Designing a nanobody against HIV-1 protease

The target is HIV-1 protease, the enzyme that cuts viral polyproteins into mature proteins, modelled here as one chain: PQITLWQRPIVTIKIGGQLREALLNTGADDTVLEDIDLPGRWKPKLIVGIGGFVKVRQYEQVPIEIAGHKVVGTVLIGPTPSNIIGRNLMTQLGATLNF

The site covers the loop from N25 to D29 and neighbouring D30, the flap hairpin from K45 to V54, and nearby Q58, L76, P81 and R87.

The binder is a 126-residue nanobody, starting from: QVQLVESGGGPVEAGGSLRLSCAASGRTADAYIYAWFRQAPGKEREFLSVLQWRSGATSIADSVKGRFTMSRDPAKITVYLQMNGLKPEDTAVYYCAAKLHRSDDFYFFRVDYLDWGQGTQVTVSS

Numbering runs sequentially along each chain, with no antibody scheme. Every structure and binding verdict here comes from computation, not measurement. Each candidate is built on and compared with the incumbent, the best design so far. Mutations are always the binder's.

The first candidate is F109K in CDR3. The starting design has no reliable pose, so F109 has no assignable contacts. With this mutation, predicted affinity falls. The pose stays uncertain, leaving no contacts to explain why.

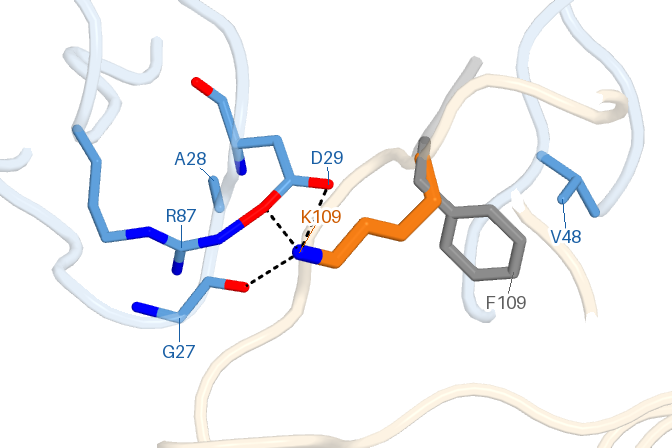
F109K near target G27, A28, D29, V48 and R87, with the old side chain gray, the new one orange and target residues blue. Only one of the repeated predictions is pictured each time, with dashes for its possible hydrogen bonds; the description keeps to bonds found in a majority of the models.

V111Y puts a large aromatic in place of a small CDR3 side chain, also without known partners. The calculations indicate that it disfavors complex formation. The binder remains unplaced.

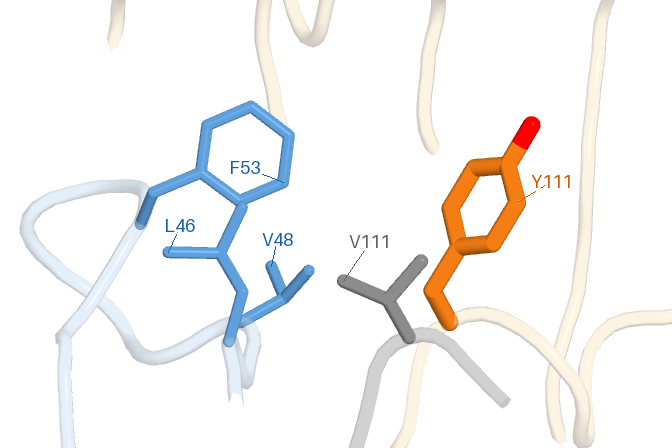
V111Y with target L46, V48 and F53.

R110Y removes a positive charge from CDR3. Swap it in and the nanobody ends up a weaker predicted binder, again with no trustworthy pose.

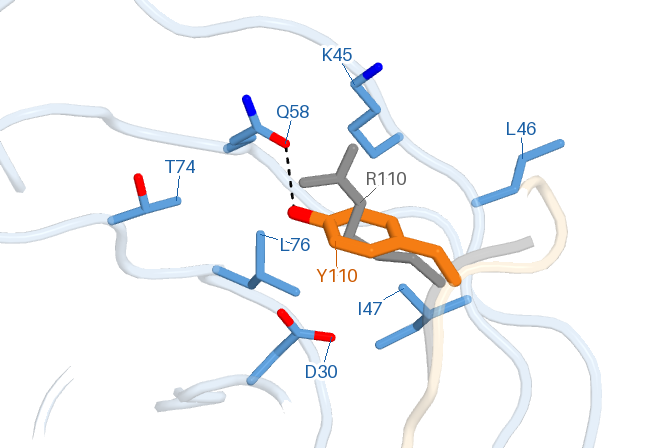
R110Y among target residues including D30, K45, I47 and L76.

F108N trades a CDR3 ring for a small polar amide. Evaluated in the model, it hurts binding, and no defined interface emerges.

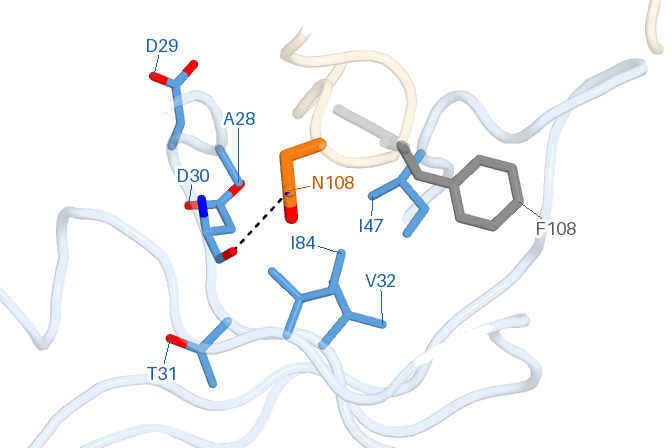
F108N among target residues including D30, V32, I47 and I84.

The V50K variant brings a charge to a hydrophobic CDR2 position. Its computed binding is weaker than the incumbent's, and its placement is unresolved.

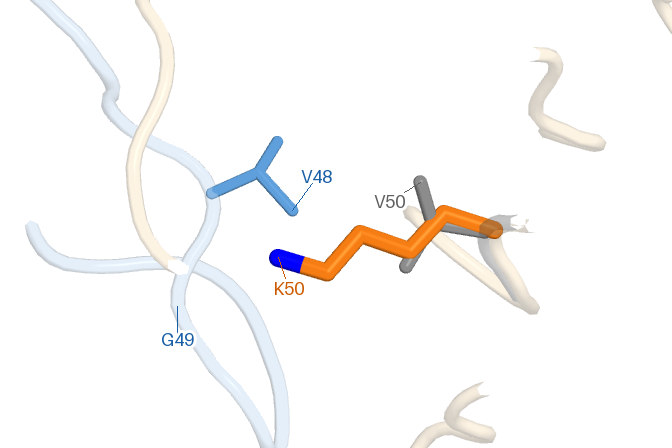
V50K near target V48 and G49, with the old binder laid onto the new pose.

F109S returns to position 109 with a small hydroxyl side chain. Predicted affinity drops, with no settled pose. Since lysine and serine both lose, the ring may be what matters.

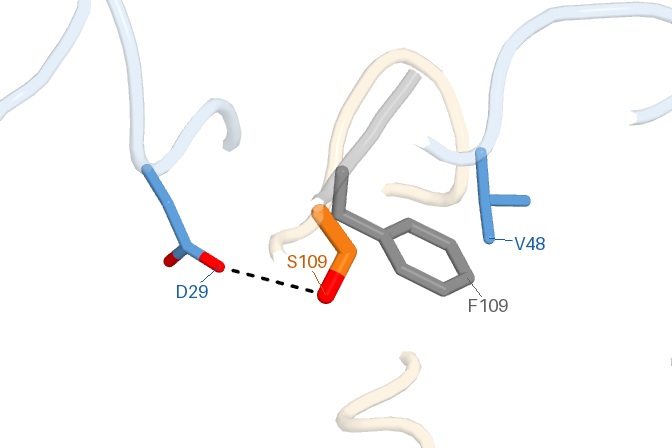
F109S with target D29 and V48.

S103E adds length and negative charge in CDR3. The calculations say it works against complex formation, but offer no dependable contacts.

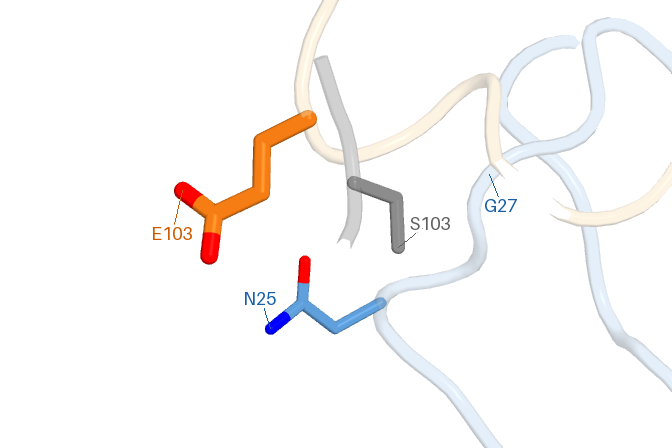
S103E with target N25 and G27.

Swap in F106V, which shrinks a CDR3 hydrophobe, and the nanobody is expected to bind much like the incumbent. It still lacks a clear pose, and F106 stays.

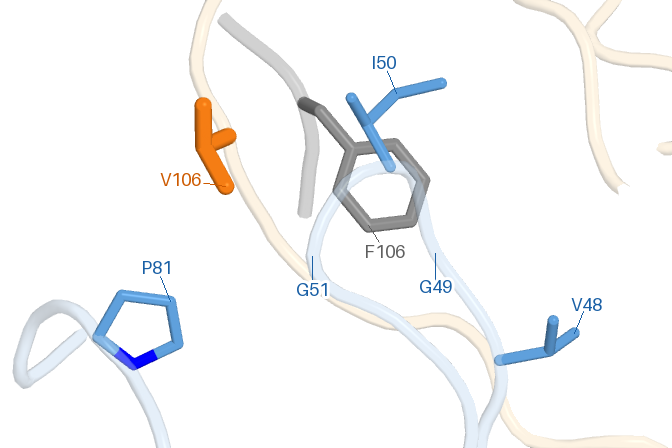
F106V near target V48 to G51 and P81.

S59V replaces a CDR2 hydroxyl with a branched, nonpolar group. It hurts modelled binding, for reasons the uncertain pose cannot show. The starting design remains the incumbent.

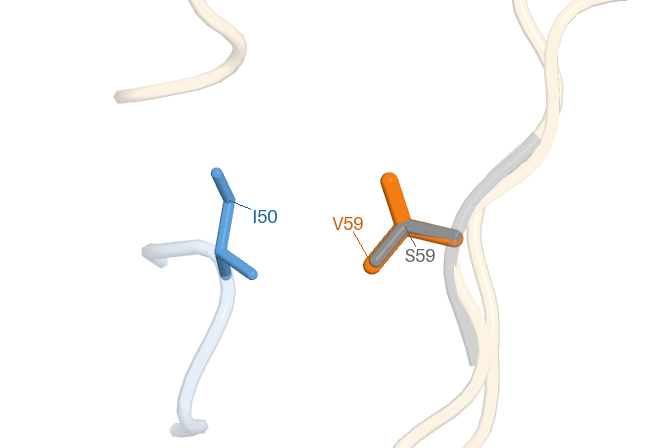
S59V near target I50, with the old binder laid onto the new pose.

The Y113S variant removes a bulky CDR3 ring with no assignable partners. Its predicted binding is stronger, and it becomes the incumbent. A credible pose now appears, with S113 only grazing target D29. So light a contact suggests that the gain comes from removing the tyrosine, which may have kept the loop from settling.

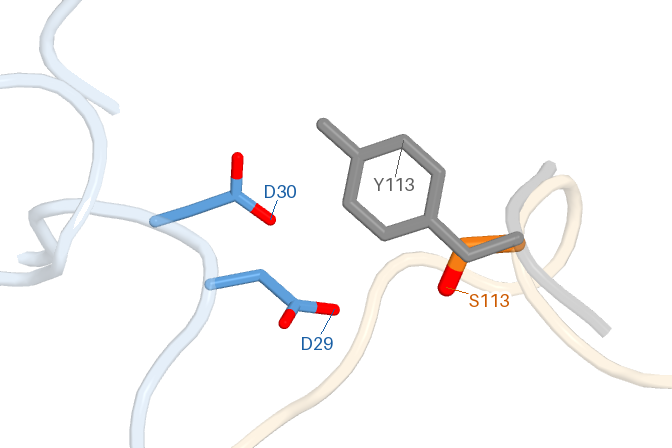
Y113S with target D29 and D30.

Next is F109Y. In the incumbent, F109 makes a backbone-to-backbone hydrogen bond with target V48. Predicted affinity rises, and the mutation is kept. Y109 retains that bond and also packs against target D29. Tyrosine plausibly preserves the useful ring while offering a polar tip to polar surroundings.

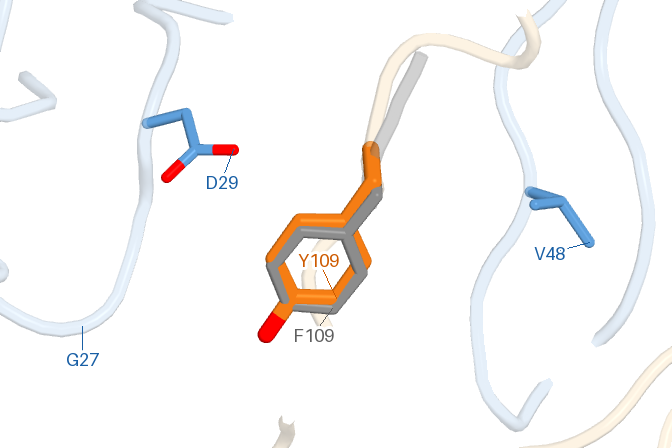
F109Y with target G27, D29 and V48.

The following candidate combines Q52N and S59N in CDR2 with S103G and Y107S in CDR3. Beforehand, Q52 packs on target I50, S59 brushes I50 to G52, and S103 has no steady partner. Y107 lies against target N25, G27 and A28, hydrogen bonding to the G27 backbone. The calculations indicate that the set favors complex formation, so all four carry forward.

N52 still packs on I50, while N59 hydrogen bonds to the backbone of target I50 and G51 and rests on G52. G103 skims target N25 and G27, and S107 hydrogen bonds to N25. Binder F108 gains packing on target G51, and binder F47 loses it on G52. An amide suits the flap tip's exposed backbone, which the valine tried at 59 could not bond with through its side chain. Still, no single mutation can take the credit.

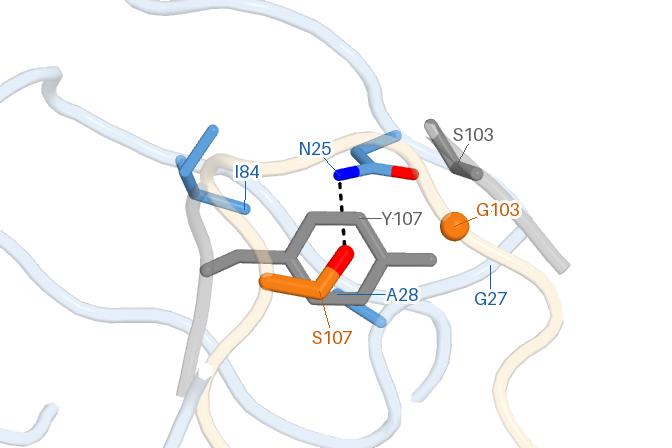
Y107S and S103G with target N25, G27, A28 and I84.

Y109R changes the residue whose backbone pairs with target V48. Swap it in and the nanobody ends up a far weaker predicted binder, with no reliable pose left. Target D29 might seem to invite a positive charge, but arginine, lysine and serine all lose here. I read that as a need for an aromatic ring, perhaps to keep the backbone positioned against the flap.

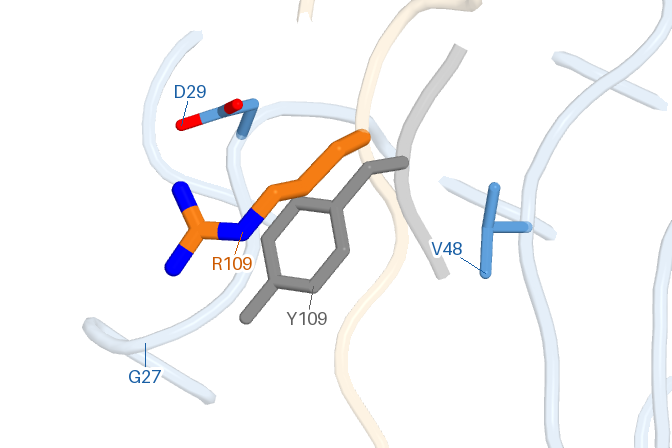
Y109R with target G27, D29 and V48.

D112E lengthens the CDR3 acid that forms a salt bridge with target K45. In the model it makes little difference to binding, so D112 stays. E112 keeps the bridge, though binder V111 loses its packing on target V48. A flexible lysine can probably reach either acid.

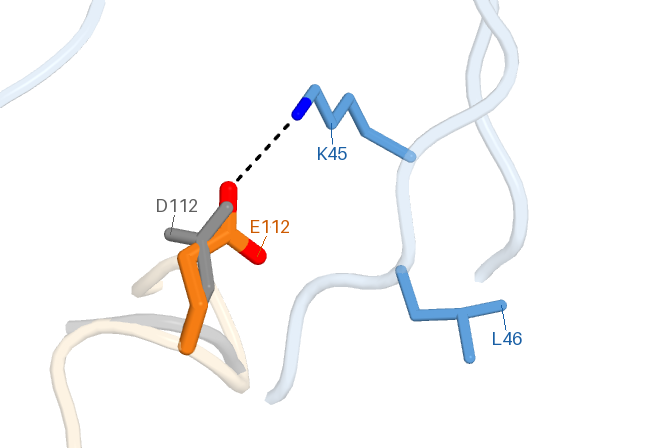
D112E with target K45 and L46.

Another variant combines F106G, F108M, R110S and S113N, all in CDR3. In the incumbent, F106 packs on target P81 and S82, and F108 on I47, V48, G49, G51, V54 and P81. R110 forms a salt bridge with target D30, and S113 grazes D29. The variant's computed binding is far weaker, and it is dropped.

G106 only brushes target P81 and I84, M108 keeps just I47 to G49, and S110 has faint contacts and no salt bridge. N113 still grazes D29. The binder's D112 also loses its bridge to K45, and N59 its bond to I50. New contacts from binder F47, D104 and Y109 to target G52, L23 and G27, respectively, do not compensate. Lost aromatic packing and charge pairing are likely causes, though the mutations cannot be separated.

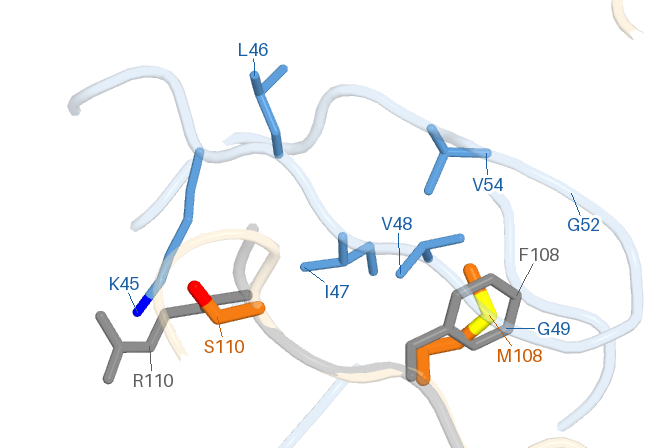
F108M and R110S with target K45 to G49, G52 and V54.

F108Y adds a hydroxyl to the ring lying across the target's flap and P81. Predicted affinity holds about steady, and F108 is retained. Y108 packs on the same residues. Together with the earlier loss for asparagine, this suggests that the broad ring matters and the hydroxyl adds little.

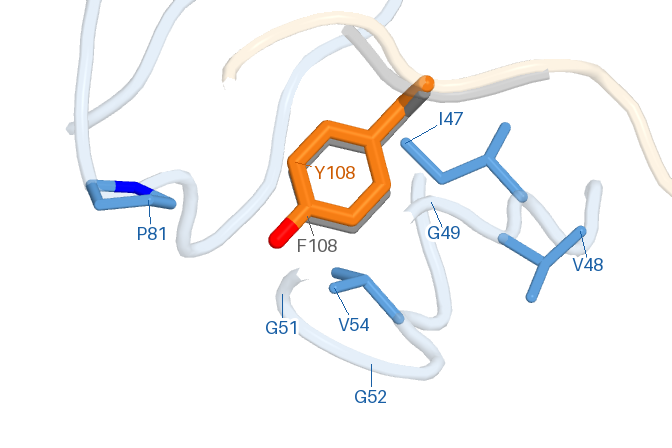
F108Y with target I47 to G49, G51, G52, V54 and P81.

L51A trims a CDR2 residue that only brushes target I50. The calculations indicate that it favors complex formation, and it becomes the incumbent. A51 touches I50 just as lightly, but binder I33 now packs on target V48 and binder A57 on I50. Meanwhile, binder F106 loses its packing on P81 and S82, binder L114 loses its packing on V48, and binder K99 comes near the like-charged target R87. The benefit is probably indirect, perhaps a resettling of the loops around the flap, and these mixed changes do not fully explain it.

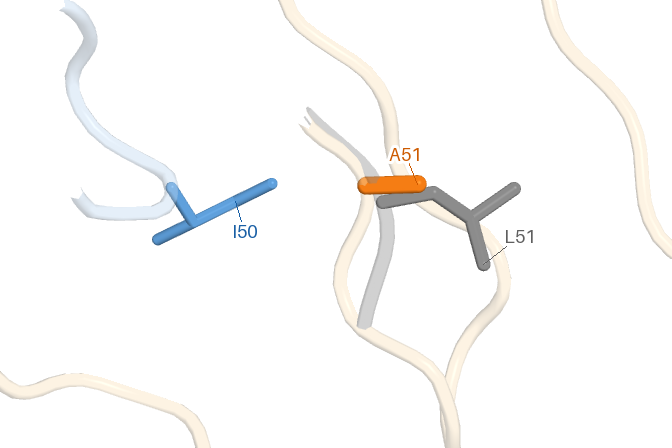
L51A with target I50.

The best design carries L51A, Q52N, S59N, S103G, Y107S, F109Y and Y113S. Its predicted binding is far better than the start's, with a confidently modelled interface: QVQLVESGGGPVEAGGSLRLSCAASGRTADAYIYAWFRQAPGKEREFLSVANWRSGATNIADSVKGRFTMSRDPAKITVYLQMNGLKPEDTAVYYCAAKLHRGDDFSFYRVDSLDWGQGTQVTVSS

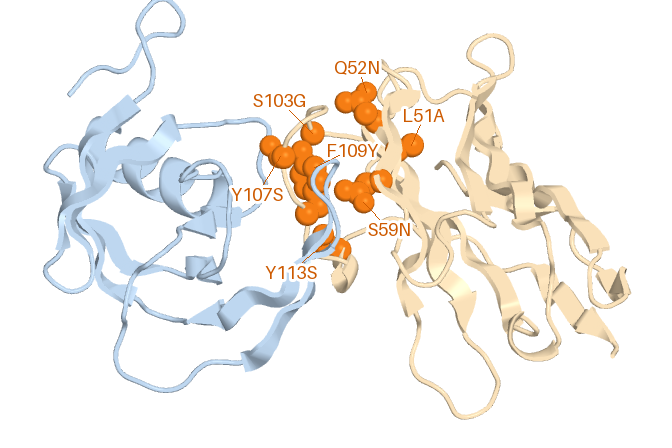
The final complex, with the target pale blue, the binder pale orange and side chains that differ from the start as orange spheres.

So what does this target want? The predictions favor a CDR3 running along the flap, with binder Y109 and V111 pairing their backbones with target V48 and L46. They favor phenylalanine or tyrosine at 108, tyrosine at 109, and a compact hydrophobe at 111. Binder I33, F37, F47 and V50 together cover target V48, G49 and F53. At the flap tip, N52 and A57 pack on I50 while the N59 amide bonds to the target backbone.

Around that core, the favored design matches charges: binder K99 with target D29, R110 with D30, and either acid at 112 with K45. Binder D104 and S107 hydrogen bond to target N25, and Y109 to the G27 backbone. Binder R102 bonds to target R87 through its backbone, though both it and K99 sit near that like charge.

The predictions also favor small residues at 51 and 113. They argue against losing the ring at 109, and against stripping the rings at 106 and 108 together with the charge at 110. More tentatively, since these were tried without a reliable pose, they disfavor lysine at 50, valine at 59, glutamate at 103, asparagine at 108 and tyrosine at 110 or 111.